The target is 6-carboxy-5,6,7,8-tetrahydropterin synthase from Bacillales.

Target sequence: MSNRFNHIQPPNQFKYREGRTVLKQQYDFKCDNRIYFSEDIFRDLHNHSYRLYVDVLSPIGDYGLGLDFNEVDAIYNKVIEPKLNHQLINETLPDMNTTAENIAMWIWDEFEQHLPGEHCMYALQLFETDRHGVSLNRSIMKL

Starting minibinder: SSEEDEALLEMYAALLAELQERANALDLRKAELEPDSEEANAIEDEIQELIQMQVEIRRIMNEIEERLQ

Here is the predicted structure of the unmutated complex.
């Protein structure tokens, strides 16, 4: 009686139209990172902040819903964040120079392999400072 | 001579290590500062100069190492 929604009924069709959207999420992490400029020239970054933007291509499902944002967050929180946040990433990541470029490629592949069904990575941006970062998308990844 | 070249390599290796230690200390100091502050940016510039010096030293050492082969 006091709820303005009491007269609202389920729609006759849940989708407006068939299609896909890009789901967008943002994550921050801090880590320790030794980065090499050559075999014997390196730099040690301490508690360095990164900002990650992840774009997931998601079909619109039967109820007009794409992939649950909480499912995307779960991939990050369970698979990616534990290897990055508060870690010395030279120890936790694959045997590679831990540059923004290589980290971005690794994050892309981890997300891509954990995304369910028809959902896939669309784009990724990794900022190593407020001004400098790298970007990936399906065209750059040759997908 | 090979003895002179080996002595030069030892000198350059010590200098390379010294510059590396100075860059490491600056990065530790920078980590205590507000990101993008004036002091942090000045430290970043100094670190970049130290890295460029190390790159040049490595180039010189590579030339000497080639002579010793």
């Amino acid at each position: 009686m006091s709820n303005r929604f009491n007269h609202i009924q389920p729609p006759n069709q849940f989708k407006y139209r068939e299609g896909r959207t890009v789901l967008k999420q943002q994550y921050d992490f801090k880590c320790d990172n030794r980065i090499y400029f050559s075999e014997d020239i390196f730099r040690d970054l301490h508690n360095h902040s990164y900002r990650l933007y992840v774009d997931v291509l998601s079909p619109i499902g039967d109820y007009g819903l794409g992939l649950d944002f909480n499912e995307v967050d779960a991939i990050y929180n369970k698979v990616i964040e534990p290897k990055l946040n508060h870690q010395l990433i030279n120890e936790t990541l694959p045997d590679m120079n831990t540059t923004a470029e290589n980290i971005a490629m690794w994050i892309w592949d981890e997300f891509e392999q954990h995304l369910p069904g028809e959902h896939c990575m669309y784009a990724l941006q990794l900022f190593e400072t407020d001004r400098h970062g790298v970007s990936l998308n399906r065209s750059i990844m040759k997908l | 001579s090979s003895e002179e070249d080996e002595a030069l390599l030892e000198m350059y290796a010590a200098l390379l290590a010294e510059l590396q230690e100075r860059a490491n200390a600056l990065d530790l100091r920078k980590a205590e500062l507000e990101p993008d502050s004036e002091e942090a940016n000045a430290i970043e510039d100094e670190i970049q100069e130290l890295i460029q010096m190390q790159v040049e030293i490595r180039r010189i050492m590579n030339e000497i190492e080639e002579r010793l082969q």

Nothing here is measured: every structure and every effect on binding is a model's prediction.

The first design makes the swap V55L in the binder's second helix, where V55 only grazes target I41. Tighter binding is computed for V55L. The leucine rests against I41, and its extra carbon probably lets the two hydrophobic side chains meet more fully. This design becomes the current lead, and V55L carries forward.

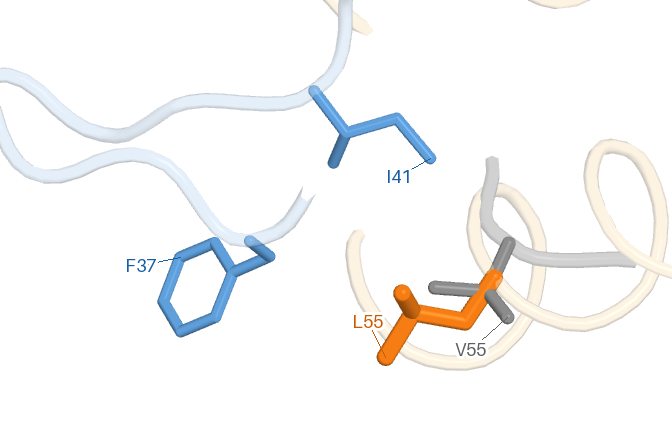
V55L beside target F37 and I41, with the old side chain gray, the new one orange and target residues blue. Here and below, any dashes link polar atoms that lie close in one sampled model; some don't hold up in repeat predictions, and the text doesn't count them.

E44I replaces a second-helix glutamate that forms a salt bridge with target R43. Predicted affinity goes down. I44 finds no lasting partner, and the lost charge pair seems to outweigh a new hydrogen bond from binder D27 to the backbone of target D44.

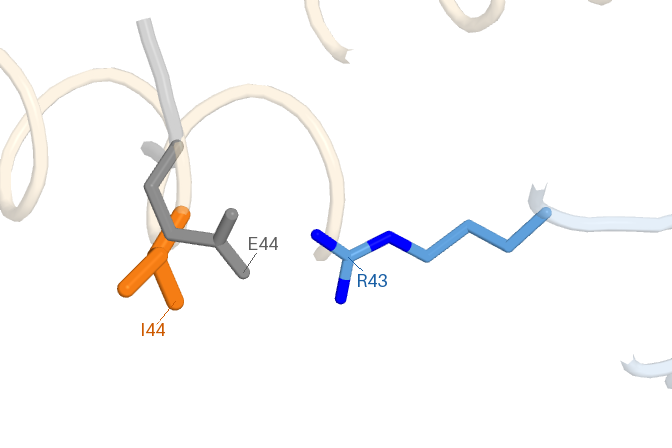
E44I beside target R43.

A7Q/Q48M changes A7, a first-helix residue outside the interface, and Q48, which brushes target R43 from the second helix. The predicted result for binding is parity with the current lead. Q7 stays out of contact, while M48 lies against target F37 with no evident benefit. Neither swap is kept.

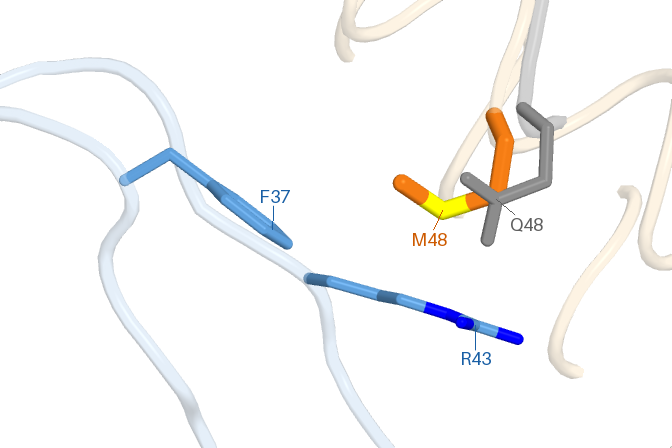
Q48M with target F37 and R43.

Q20V/L28R alters two first-helix residues: Q20 sits against target F42 and hydrogen-bonds to its backbone, and L28 leans on target H46. With both applied, predicted binding is greatly reduced. The model cannot place the binder reliably. Valine's side chain cannot make the hydrogen bond and arginine brings charge to a nonpolar contact, so either could be responsible.

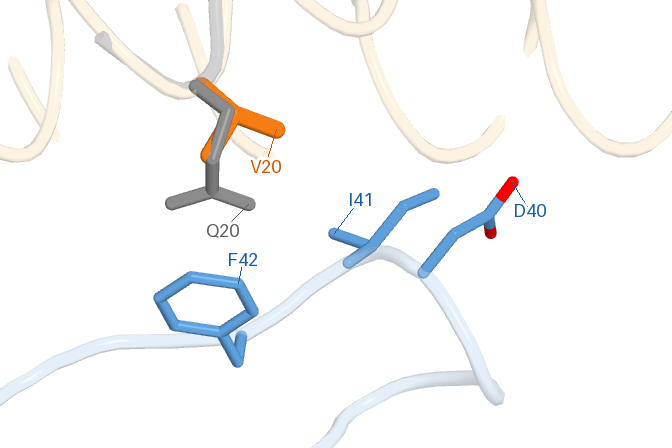
Q20V overlaid on the earlier pose, with target D40, I41 and F42.

L16F/K30M, also in the first helix, replaces a leucine that contacts target I41 and a lysine near the like charge of target R43. Modelling suggests much poorer binding. F16 reaches target D40 as well as I41, M30 skims R43, and binder loop residue D36 meets target D130 and hydrogen-bonds to its backbone. Any relief of charge repulsion is apparently outweighed, though this pair cannot show which swap is costly.

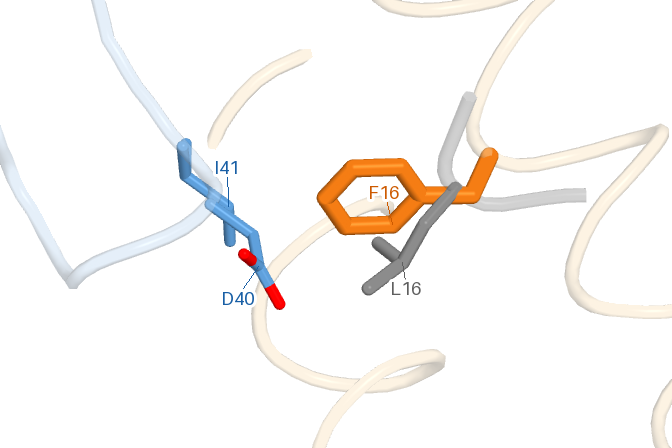
L16F with target D40 and I41.

L16W puts tryptophan in place of the same leucine beside target I41. Of the two, the current lead and this variant, the better predicted binder is the current lead, by far. W16 covers target D40 and I41, binder D36 again engages target D130, and binder I51 reaches target R43. Despite the added contacts, a bulky ring may fit badly beside the charged D40.

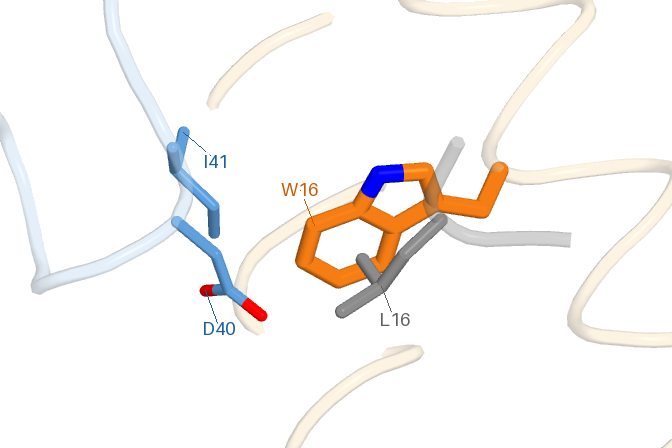
L16W with target D40 and I41.

D27R/L28Y changes first-helix neighbors: D27 lies against target R43 in a salt bridge, and L28 contacts target H46. Far weaker binding is computed, and no dependable pose emerges. Arginine at 27 would plausibly repel R43, but the larger tyrosine may contribute too.

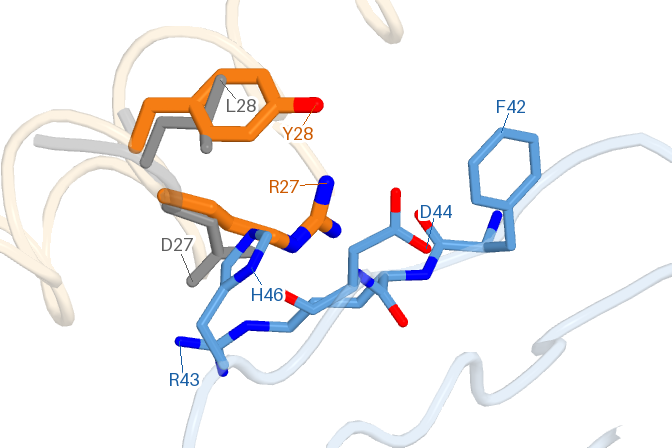
D27R/L28Y overlaid on the earlier pose, with target F42, R43, D44 and H46.

S2D/Q20N changes S2, which has no target partner, and shortens the glutamine bonded to the backbone of target F42. Predicted affinity drops sharply. D2 stays out of contact, and N20 touches F42 without the hydrogen bond. Binder N24 and D36 gain bonds to the backbone of target D44 and D130 respectively, while binder A31 leaves target H46. The likeliest cause is an amide now too short to reach its partner.

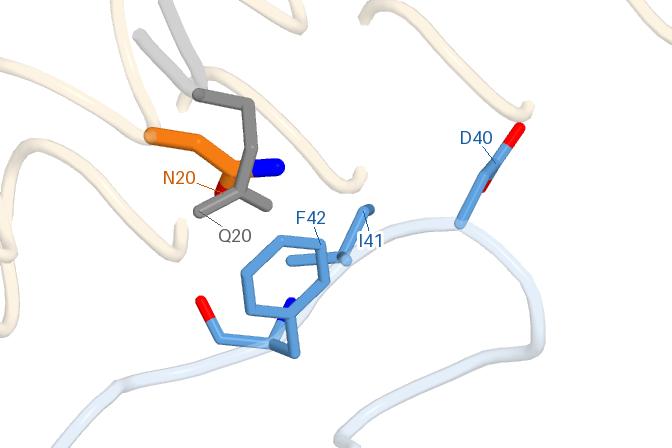
Q20N with target D40, I41 and F42.

L16I/Q20N combines that shortening beside target F42 with an isomer of the leucine on target I41. The predicted result for binding is a large loss relative to the current lead. The binder's placement is too uncertain to read contacts from. Q20N, shared with the previous design, is the natural suspect, although it is not isolated.

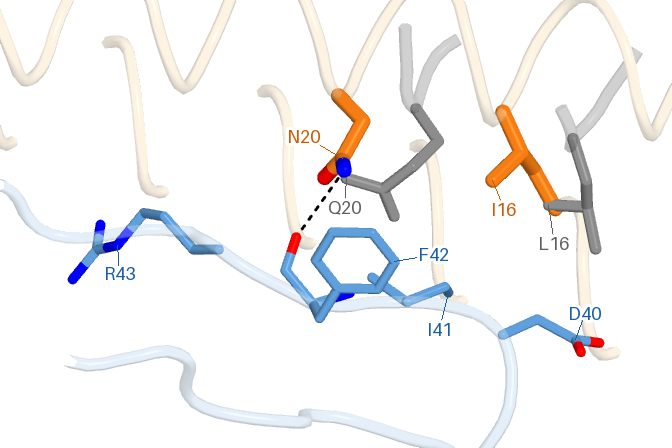
L16I/Q20N with target D40, I41, F42 and R43.

L16F now comes alone, replacing the leucine against target I41. With it applied, binding is expected to be greatly reduced. The ring again spans target D40 and I41. This swap therefore suffices for a large loss without K30M, and together with L16W it suggests that aromatic side chains are too bulky here.

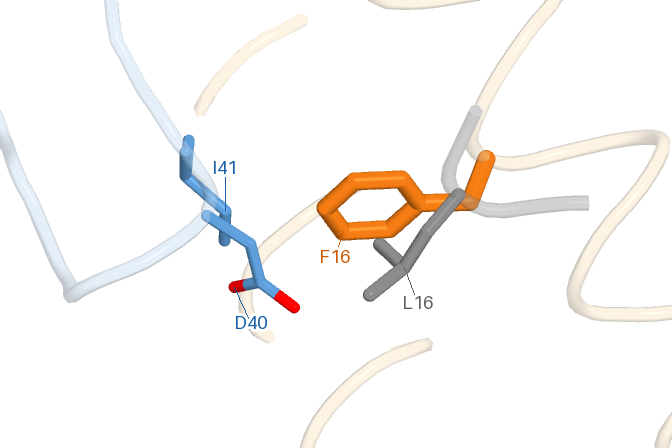
L16F beside target D40 and I41.

Q20W exchanges the glutamine that holds the backbone of target F42 for tryptophan. Modelling suggests much poorer binding, with no trustworthy arrangement of the complex. This single swap shows that position 20 matters in itself, probably because a large ring cannot reproduce the hydrogen bond of a slender amide.

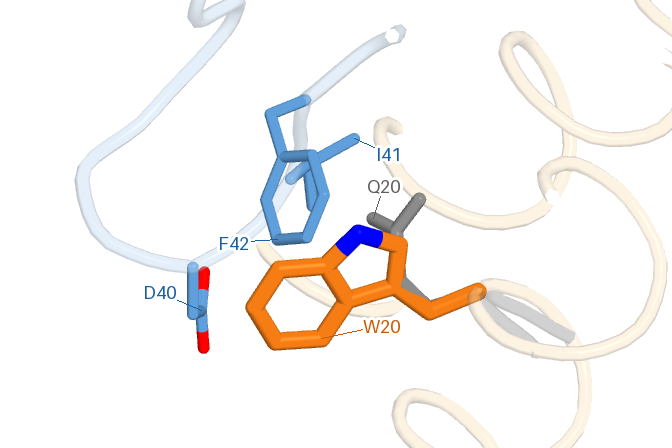
Q20W overlaid on the earlier pose, with target D40, I41 and F42.

E44Q/Q54W alters the second helix, where E44 pairs with target R43 and Q54 rests on target I41. Between the current lead and this variant, the prediction strongly favors the current lead. Q44 hydrogen-bonds to R43, W54 spreads over target D40 and I41, and binder D36 touches target D130. Binder R58 loses its salt bridge to D40, so giving up charge pairing at both R43 and D40 may explain the drop.

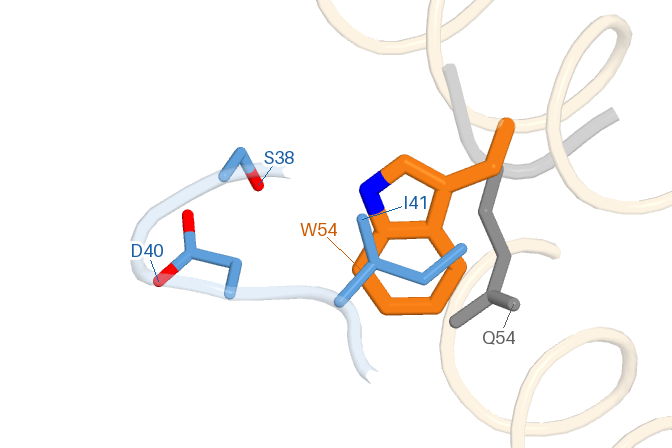
Q54W with target S38, D40 and I41.

N24S/L28A trims two first-helix residues: N24, in light contact with target F42 and D44, and L28, on target H46. Much weaker binding is computed. The model settles on no clear pose. Smaller side chains may leave this stretch poorly supported, but their effects cannot be separated.

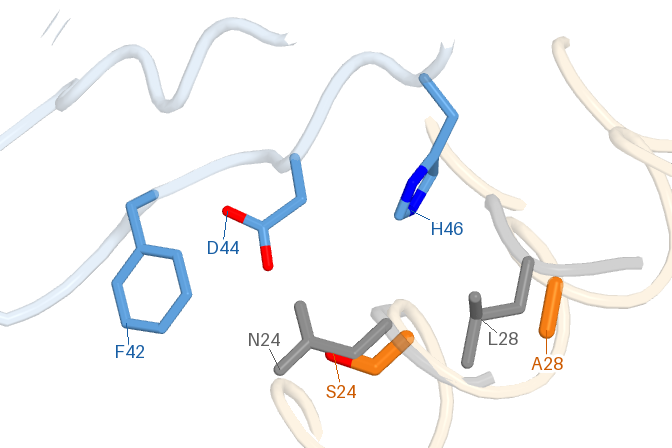
N24S/L28A overlaid on the earlier pose, with target F42, D44 and H46.

N24Y/L28Q enlarges the asparagine near target F42 and D44 and makes the residue on target H46 polar. Predicted affinity falls steeply. Y24 settles on F42, and binder Q20 loses both its contact and its hydrogen bond there. Q28 hardly reaches H46, and binder A31 comes away from it. Tyrosine may be displacing Q20 while the hold on H46 loosens.

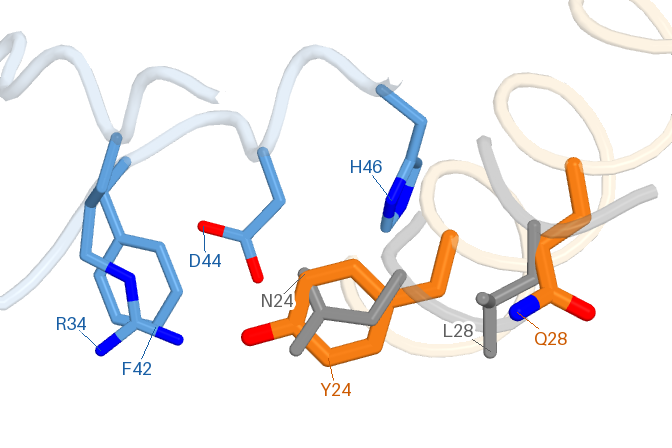
N24Y/L28Q with target R34, F42, D44 and H46.

S1N changes the binder's first residue, which makes no lasting contact with the target. The predicted result for binding is parity with the current lead. N1 is equally uninvolved, which likely explains the tie, and the swap is not kept.

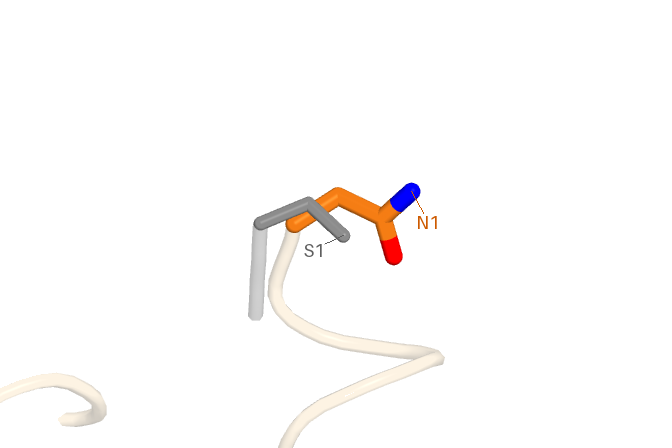
S1N, with no target residue close enough to draw.

D27Y/L28A replaces the aspartate paired with target R43 and the leucine on target H46. With both applied, modelled binding is reduced. Y27 lies against target R43 and D44 and hydrogen-bonds to the backbone of target F42, but A28 scarcely meets H46 and binder I47 loses touch with R43. The tyrosine's contacts may partly offset the missing salt bridge and leucine.

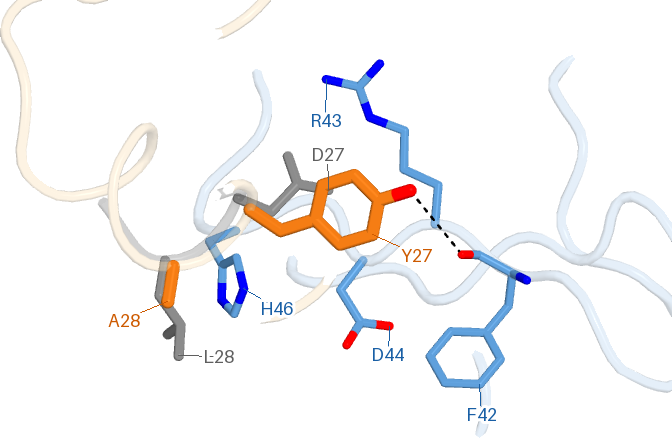
D27Y/L28A with target F42, R43, D44 and H46.

L16I/A23V changes the leucine on target I41 and a first-helix alanine with no regular target partner. Modelling suggests better binding. I16 keeps the I41 contact, and V23 lightly touches target F42 and R43. Isoleucine preserves aliphatic size while valine may fill a small gap, though neither can be credited alone. Both join V55L in what is now the current lead.

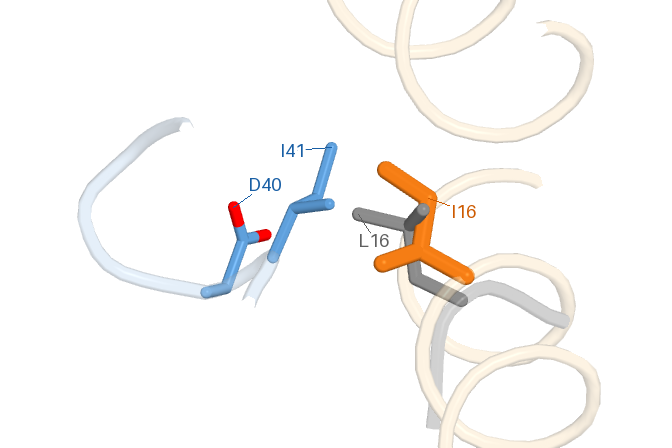
L16I with target D40 and I41.

P35A replaces a proline in the loop between the helices, out of steady contact with the target. Of the current lead and this variant, neither is predicted to bind appreciably better. A35 also has no partner, so this side chain appears to matter little, and the proline stays.

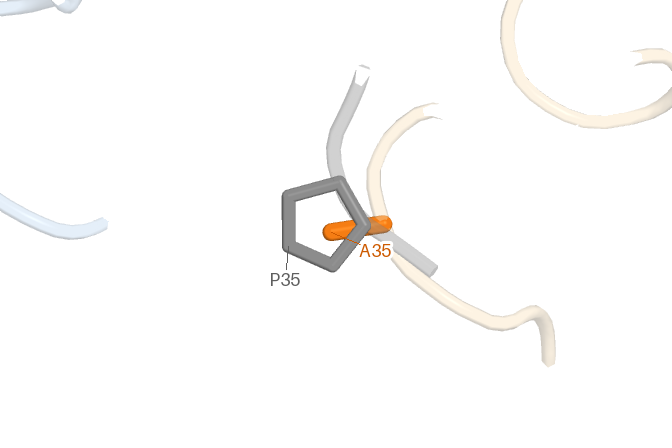
P35A, with no target residue close enough to draw.

The best design overall is L16I/A23V/V55L, which has a confidently modelled interface and is predicted to bind far better than the start.

Final sequence: SSEEDEALLEMYAALIAELQERVNALDLRKAELEPDSEEANAIEDEIQELIQMQLEIRRIMNEIEERLQ

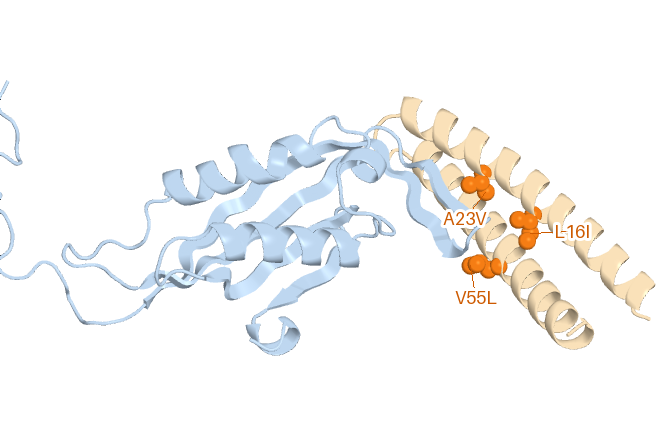
The final complex, with the target pale blue, the binder pale orange and side chains that differ from the start as orange spheres.

The predictions favor a binder that fits closely along target D40 to H46. Binder position 20 wants glutamine, whose amide reaches the backbone of target F42. Acidic D27 and E44 pair with target R43, and binder R58 pairs with target D40. Medium-sized aliphatic side chains suit the area around target I41, with isoleucine or leucine at binder position 16 and leucine at 55, alongside Q54. Binder L28 and A31 cover target H46, I47 and I51 lie against target R43, and I51 also meets target F37. Valine at 23 is favored in combination with I16.

The predictions argue against aromatic rings at 16, replacing Q20 and removing the charge at 44. Designs changing binder N24, D27, L28 or Q54 also fare worse, though those swaps come only in pairs. Extra contacts do not pay here when an existing hydrogen bond or salt bridge is lost along the way.